The most distinctive feature of this site is an aspartate with an arginine directly before it, a charged pair beside a mostly greasy and neutral surface. It belongs to the UPF0235 protein DRP83_01880 from a Planctomycetota bacterium, and the binder set against it was an antibody Fv, made of a VH and a VL domain. Structures and binding verdicts alike were computed here; none was measured. Residues are numbered sequentially along each chain.

Target sequence: MKDIDKLDIRDVPGGAVVAVKVTANSSRDKVLGVLGGALKIATATAPERGRANRAIAEILARSLGVSRRDVAVSAGLTSPHKEFTVSGISAGWLREKLEQV

Starting design: VH: EVQLQESGPSLVKPSQTLSLTCSVTGDSVTSRGWSWIRKFPGNKLEYMGYIIINGDTYYHPSLKSRISITRDTSKNQHYLQLSSVTTEDTATYYCANFWGDYWGEGTLVTVSA VL: DIVLTQSPATLSVTPGDSVSLSCRASQSVSNFLHWYQQKSHESPRLLIKYASILDSGIPSRFSGSGSGTDFTLSINSVETEDFGMYFCQQAREDPLTFGGGTKLEIK

Folding the sequences together gives this model.
């Protein structure tokens, strides 16, 4: 994935946090790439906040090969600019996995 | 569904090592982070430490000379060892996943001569 | 270590009342603050994660707010099953720490 070294990922206790920008391009669910330090993710799910957050968490879990239960929105609940926390992995591991997407 | 069960002694003598087991069903012990938390008399909670998926451990600084958290994939269990116990280690001990949405029932451990 | 100070220590209410419980951090924890309920002889139960996100299966009468250093757990129209201990826990930096708790009891 282009510009993965510019993606804002940081370690926190028990996991890592990744910055996400949600894109309301609803043709399909997809990781679009890195822009402005954030991982851009498109979702076909309706822009209702609770549903979009669940969809993004599922896309991230699938892209990283981790359980959906280990991925949660942790900031920006009502904003297209979000943070997601992934449990049980480091920021370095998360960056390596996303490189291969 | 994930289920957790603590097991181990309910009575330990001062200076001995407290050894507790958390048995995990419904998921692999290596697919999640796991935590040990204890509740002292008087309703104080202490986050003792945790182990993450890659096996790295993090311990409360006041315990780090005495605590060990490990796991066994063949038995699907994770463990707490606390060495050199004193009566101040008397507490109810819980295992939990790191997210904190699955907990064992807790086990009361009394340290007494 | 980040110290979490909960107030009040005890809150006596009648079912149907609405209440707020305070948690204050000694330094910013951003939104990395969780709330737990613990009833007598039970294990802790996660209520709120990341300051404001209800955990699955938690009744909508519970809500959380705040960021940085000041956090509030609110219970709208307390039910008899809600009495017990409430703890905040920060997840911003190691060591992870709990507040001292608030006891919610029947008046």
């Amino acid at each position: 994935m282009k510009d993965i070294d510019k993606l804002d990922i940081r370690d926190v206790p028990g996991g890592a946090v990744v910055a996400v920008k949600v894109t309301a391009n609803s043709s399909r669910d997809k990781v679009l790439g890195v822009l402005g330090g954030a991982l851009k993710i498109a979702t076909a799910t309706a822009p209702e906040r609770g549903r979009a957050n669940r969809a993004i968490a599922e896309i991230l879990a699938r892209s990283l090969g981790v359980s959906r239960r280990d991925v949660a929105v942790s900031a920006g609940l009502t904003s297209p600019h979000k943070e997601f926390t992934v449990s049980g992995i480091s920021a370095g591991w998360l960056r390596e996995k996303l490189e291969q997407v | 569904e994930v289920q957790l069960q603590e097991s181990g002694p309910s009575l330990v003598k001062p200076s001995q090592t407290l050894s507790l087991t958390c048995s995990v069903t419904g998921d692999s012990v290596t697919s999640r982070g796991w935590s040990w938390i204890r509740k002292f008399p008087g309703n104080k909670l202490e986050y003792m430490g945790y182990i993450i998926i890659n096996g790295d451990t993090y311990y409360h600084p006041s315990l780090k000379s005495r605590i060990s958290i490990t796991r066994d994939t063949s038995k699907n269990q994770h463990y707490l060892q606390l060495s050199s116990v004193t009566t101040e280690d008397t507490a109810t001990y819980y295992c939990a996943n790191f997210w904190g949405d699955y907990w064992g029932e807790g086990t009361l451990v009394t340290v007494s001569a | 270590d980040i110290v979490l100070t909960q107030s009040p220590a005890t809150l006596s209410v009648t079912p149907g009342d609405s209440v707020s419980l305070s948690c204050r951090a000694s330094q910013s924890v951003s939104n990395f603050l969780h709330w737990y309920q613990q009833k007598s002889h039970e294990s802790p139960r996660l209520l709120i994660k990341y300051a404001s996100i209800l955990d699955s299966g938690i009744p909508s009468r519970f809500s959380g707010s705040g960021s940085g250093t000041d956090f509030t757990l609110s219970i709208n129209s307390v039910e008899t099953e809600d009495f017990g201990m409430y703890f905040c826990q920060q997840a911003r930096e190691d060591p992870l720490t709990f507040g001292g708790g608030t006891k919610l009891e029947i008046k």

The charged pair is R69 and D70. In the starting model, VH R32 formed a salt bridge with D70, while VH Y50, I52 and F98 lay against the target's P13–G14 loop. VH I53 paired backbone to backbone with G88. On the other side, VL F32, Y50 and I53 covered V12, V17, V73, S74 and L77, and VL D94 and L96 rested on P13. This design was the first template.

The first step was the VH swap D56S. Carrying D56S, the binder was predicted to form a far weaker interaction with the target than the template did, so the template stood. D56 sits in CDR-H2 and had no steady contact with the target, and the model could not place S56 reliably. The contacts don't explain so large a drop.

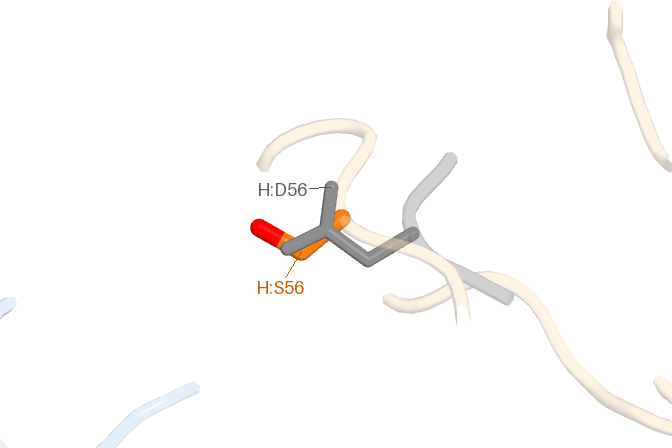
Close-up of VH D56S, with the old side chain in gray and the new one in orange; no target residue (blue) is close enough to be drawn. These views use one predicted model apiece and draw its polar contacts as dashes; the text follows the consensus of the predictions, so the two can differ.

Next came R92I in CDR-L3 of VL. The R92I variant showed poorer predicted binding, and the template was kept. R92 had made only slight contact with the target's P13, and I92 had no dependable position in the model. The swap removed a positive charge, but with so little contact to lose, the cause stays open.

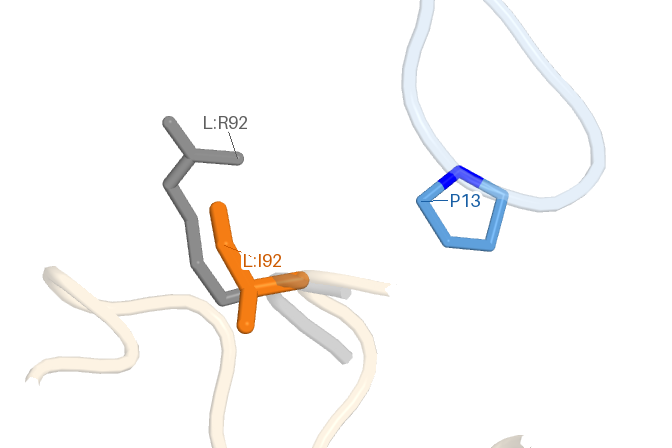
Close-up of VL R92I beside the target's P13.

The following step tried L96M, also in CDR-L3. So here's the deal with the L96M variant: it was predicted to bind the target better, and it became the template. Both side chains packed against P13, a natural match since both are nonpolar. Elsewhere, VH Y102 gained a hydrogen bond and packing with R69, and VH W99 reached V71 but lost its hydrogen bond to the R69 backbone. Methionine's longer, more flexible chain may have suited the spot.

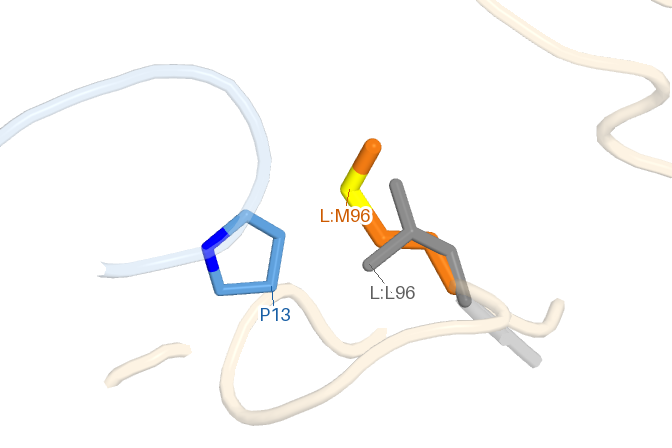
Close-up of VL L96M beside the target's P13.

Four swaps then went in together: R32N/I53W in VH and Y50E/D94V in VL. Carrying them, the binder was predicted to interact far more weakly than the template, which stayed in place. R32 had bridged to D70, I53 had held G88 and I89, VL Y50 had covered A72, S74 and T85, and D94 had touched P13. None of the replacements could be placed with confidence. Asparagine has no charge to offer D70, which may have hurt, but the step can't apportion blame.

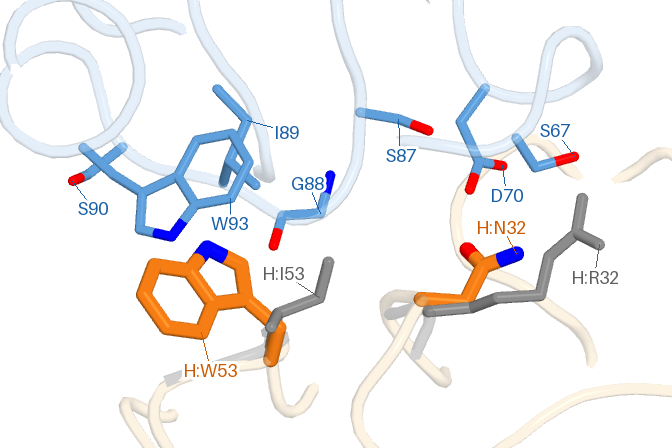
Close-up of VH I53W and R32N, laid onto the earlier design's pose, with the target's S67, D70, S87, G88, I89, S90 and W93.

Another group followed: G33L/Y50I in VH and A91Y/M96F in VL. This variant showed far poorer predicted binding, and the template did not change. VH Y50 had bonded to the G14 backbone through its side chain and packed on G14; M96 had packed on P13; G33 and A91 had made only slight contact. All four new residues were left without a trustworthy placement. Isoleucine can't make that hydrogen bond, one possible factor among four.

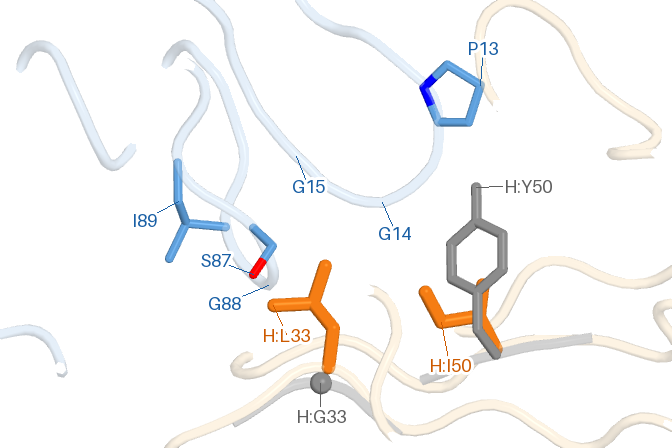
Close-up of VH G33L and Y50I, laid onto the earlier design's pose, with the target's P13, G14, G15, S87, G88 and I89.

A single swap, F98P in CDR-H3 of VH, was next. So here's the deal with the F98P variant: it was predicted to bind the target about the same, and the template was retained. F98 had packed on G14 and S87; P98 still packed on G14. VH Y50 picked up P13, while VH I52 let go of G14 and VL I53 of V73. Proline is also nonpolar, which may be why little was lost.

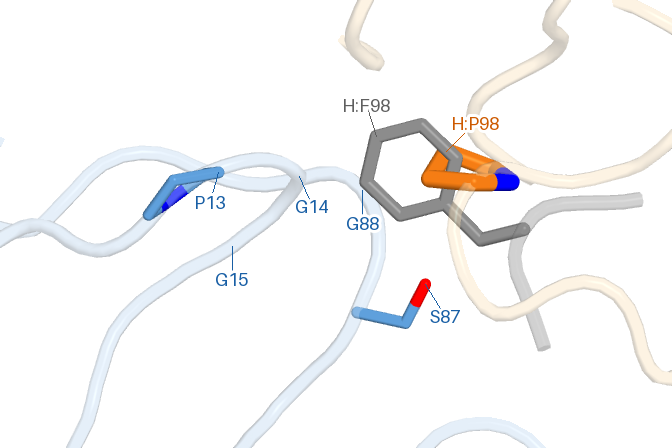
Close-up of VH F98P with the target's P13, G14, G15, S87 and G88.

The next step combined R32F/I52F/D101L in VH with F32Y in VL. Carrying these, the binder was predicted to form a far weaker interaction than the template, which again held. R32 had bridged to D70, I52 had packed on G14, G88 and I89, VL F32 had covered V12 and V17, and D101 had only grazed R69. No new side chain settled credibly. Two charged residues beside the target's own charged pair had become nonpolar, a plausible but unisolated cost.

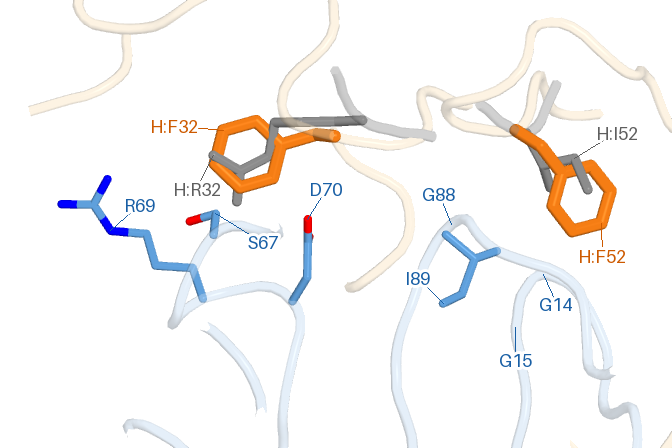
Close-up of VH I52F and R32F with the target's G14, G15, S67, R69, D70, G88 and I89.

Y50T, in CDR-L2 of VL, was then tested alone. The Y50T variant showed far poorer predicted binding, so the template remained. Y50 had spread over A72, S74 and T85, whereas T50 found no reliable position. Threonine is much smaller and has no aromatic ring, so it probably could not cover the same surface.

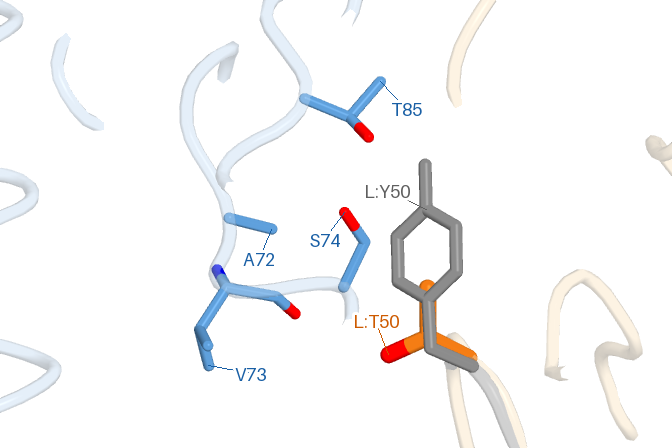
Close-up of VL Y50T, laid onto the earlier design's pose, with the target's A72, V73, S74 and T85.

W99N, in CDR-H3 of VH, came next. So here's the deal with the W99N variant: it was predicted to bind the target far better, and it became the template. W99 had packed broadly on D70, V71, A72, T85 and S87. N99 gave up that packing for hydrogen bonds to D70 and the R69 backbone, and VH Y50 regained P13. A small polar side chain seems to have suited this polar patch better than a bulky aromatic one.

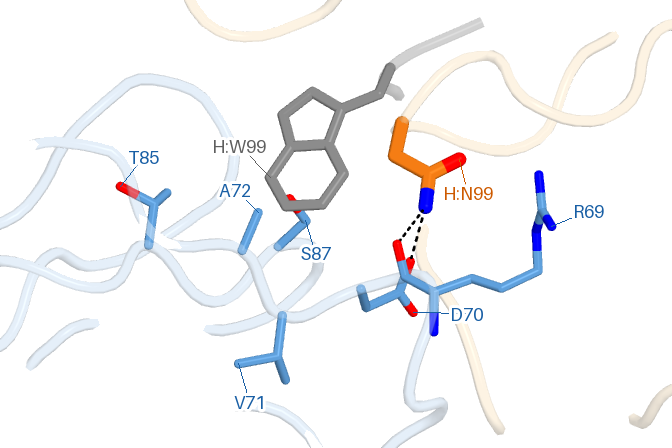
Close-up of VH W99N with the target's R69, D70, V71, A72, T85 and S87.

Four more swaps arrived together: N54E in VH and I53L/R92Y/D94N in VL. Carrying them, the binder was predicted to form a stronger interaction than the template, and all four were carried forward. N54 had barely met S90; E54 packed on I89 and W93 and hydrogen-bonded to S90, side chain and backbone. L53 kept V73 but dropped L77, Y92 still only brushed P13, and N94 packed there as D94 had. The new contacts at E54 are the likeliest reason, though no single-swap test confirms it.

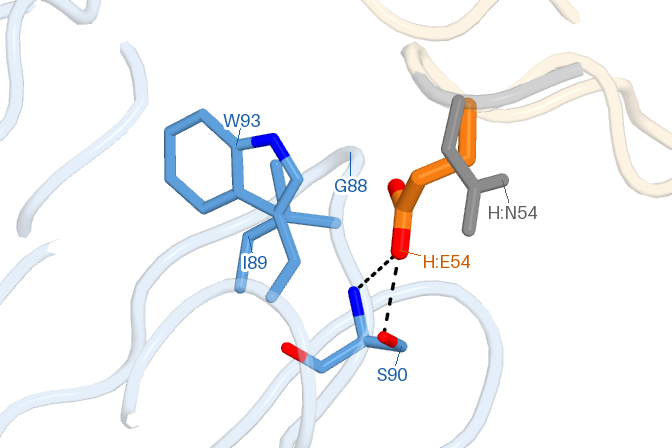
Close-up of VH N54E with the target's G88, I89, S90 and W93.

VL Y50 was revisited with Y50Q. The Y50Q variant showed far poorer predicted binding, leaving the template as it was. Q50 still packed on S74 but lost A72 and T85, and VH Y50, I53 and E54 each lost a packing contact as well. Glutamine is polar but not aromatic, and probably a poor stand-in for tyrosine's broad ring.

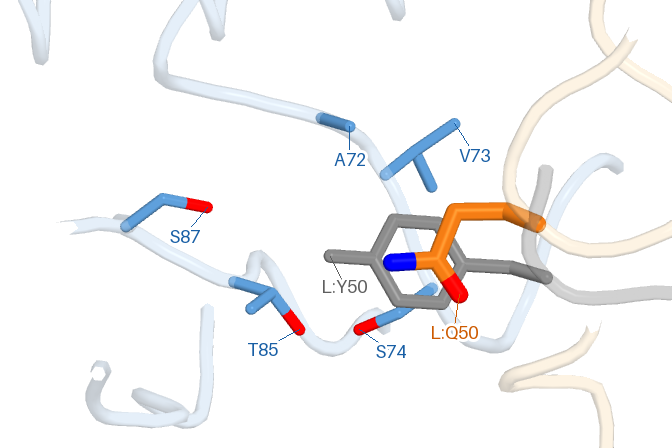
Close-up of VL Y50Q with the target's A72, V73, S74, T85 and S87.

Attention returned to VH F98 with F98T. So here's the deal with the F98T variant: it was predicted to bind the target about the same, and the template was not replaced. F98 had packed on P13, G14 and S87, while T98 made only light contact with G14, S87 and G88. VH I52 exchanged G14 for S90. The ring's packing apparently contributed little that the rest of the interface couldn't supply.

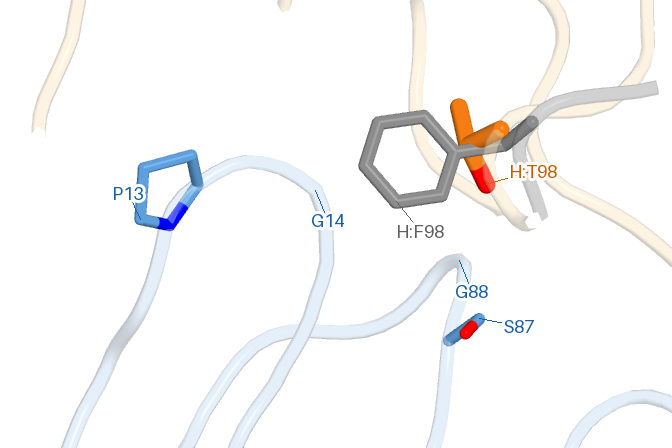
Close-up of VH F98T with the target's P13, G14, S87 and G88.

K49V, in the VL framework, followed. Carrying K49V, the binder was predicted to match the template, which was kept. K49 had come only marginally close to A72, and V49 made no lasting contact. VL L53 gained L77 while VH E54 lost I89. With so little riding on the lysine, a neutral result is unsurprising.

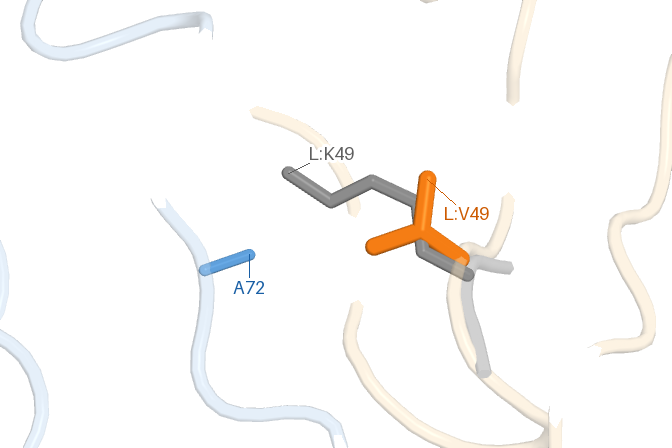
Close-up of VL K49V with the target's A72.

S31H/R32K in VH were next joined with Y50N/L53I in VL. This variant showed far poorer predicted binding, and the template survived. K32 preserved the salt bridge with D70, and H31 touched D70 as faintly as S31 had. I53 held V73 and added L77. N50, however, kept only S74 of the tyrosine's packing, though it gained a hydrogen bond to the V73 backbone. The smaller, non-aromatic N50 is a reasonable suspect, but only a suspect.

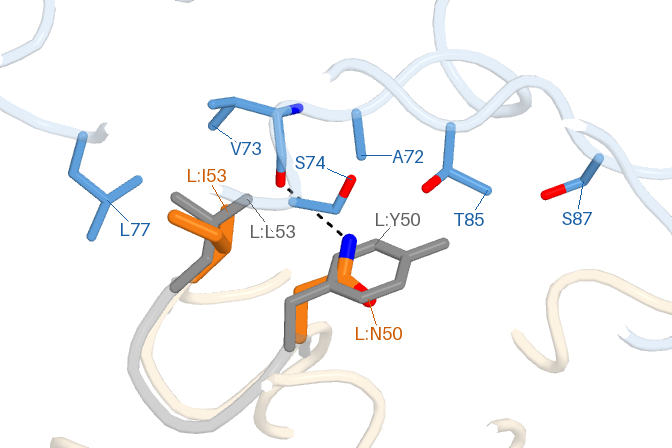
Close-up of VL Y50N and L53I with the target's A72, V73, S74, L77, T85 and S87.

The next combination was G33R/F98Y in VH with N31L/F32L in VL. So here's the deal with this variant: it was predicted to bind the target far worse, and the template went unchanged. VL N31 had hydrogen-bonded to the S74 backbone, VL F32 had packed on V12 and V17, and VH F98 had covered P13, G14 and S87. None of the new residues had a convincing placement. Leucine can't replace the asparagine's hydrogen bond, which may be part of the loss.

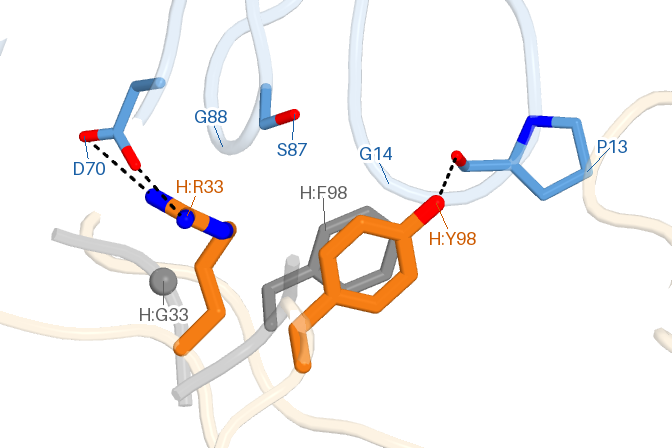
Close-up of VH F98Y and G33R with the target's P13, G14, D70, S87 and G88.

Then came Y50F/F98L in VH and F32L/Y50D in VL. Carrying them, the binder was predicted to interact far more weakly than the template, so none was adopted. VH F50 kept its packing on P13 and G14 but, lacking a hydroxyl, lost the bond to the G14 backbone. L98 kept only G14, L32 only V12, and VL D50 only S74. N99 also lost its bond to D70. These losses fit the result, but their shares can't be separated.

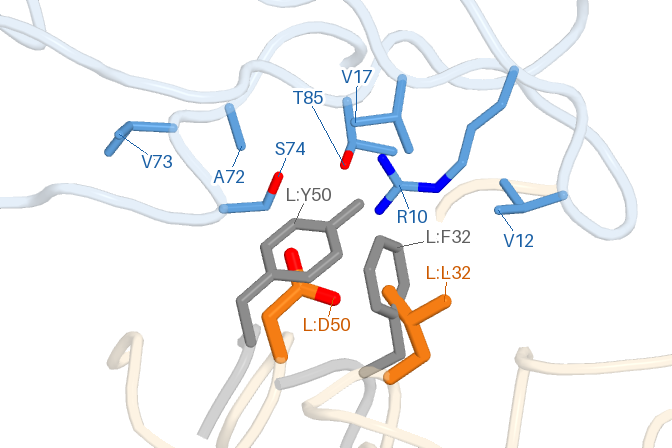
Close-up of VL Y50D and F32L with the target's R10, V12, V17, A72, V73, S74 and T85.

Y50I tested VL position 50 alone again. The Y50I variant showed far poorer predicted binding, and the template stayed. I50 held S74 but not A72 or T85; VH E54 lost I89, and VL F32 moved from V12 to S74. Isoleucine is greasy but smaller and not aromatic, so hydrophobicity alone was probably not enough.

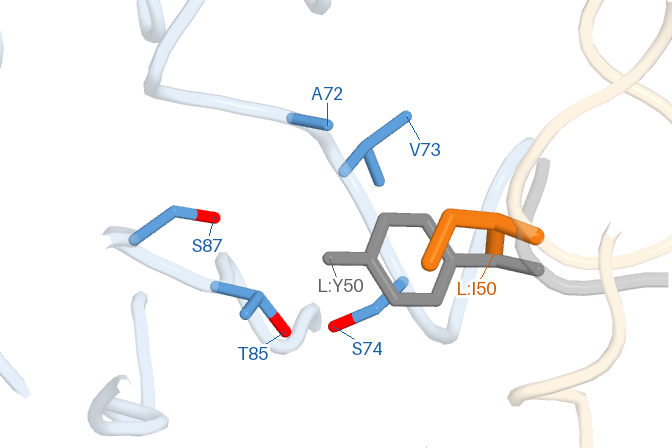
Close-up of VL Y50I with the target's A72, V73, S74, T85 and S87.

The best design overall was therefore the template set by the N54E/I53L/R92Y/D94N step, which also carried L96M and W99N. It was predicted to bind far better than the starting design.

Final design: VH: EVQLQESGPSLVKPSQTLSLTCSVTGDSVTSRGWSWIRKFPGNKLEYMGYIIIEGDTYYHPSLKSRISITRDTSKNQHYLQLSSVTTEDTATYYCANFNGDYWGEGTLVTVSA VL: DIVLTQSPATLSVTPGDSVSLSCRASQSVSNFLHWYQQKSHESPRLLIKYASLLDSGIPSRFSGSGSGTDFTLSINSVETEDFGMYFCQQAYENPMTFGGGTKLEIK

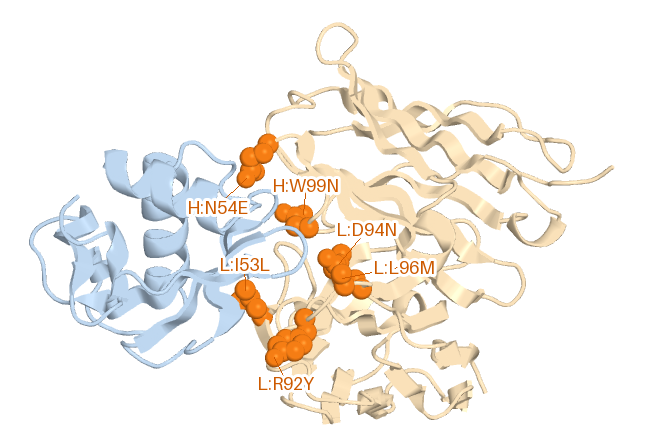
The whole final complex, with the target in pale blue, the binder in pale orange, and side chains that differ from the start as orange spheres.

For this target, the predictions favor a tyrosine at VL 50 above all. Threonine, glutamine and isoleucine each failed there alone, and no group containing a swap at that position succeeded. They also favor a small polar residue at VH 99, where asparagine met R69 and D70 better than tryptophan did, and methionine at VL 96 against P13. Glutamate at VH 54 looks valuable for reaching S90 and W93, though it was only tried in company.

Other positions are best kept with more caution, because they changed only in groups: a positive charge at VH 32 for D70, tyrosine at VH 50 for the P13–G14 loop, glycine at VH 33, isoleucine at VH 52 and 53, asparagine at VL 31, and phenylalanine at VL 32 for V12 and V17. VH D56 also merits keeping, for reasons the contacts don't show. VH 98 and VL 49 tolerated single swaps and offer room to vary. What to avoid, on these predictions, is shrinking or charging VL 50, or stripping the charge that faces D70.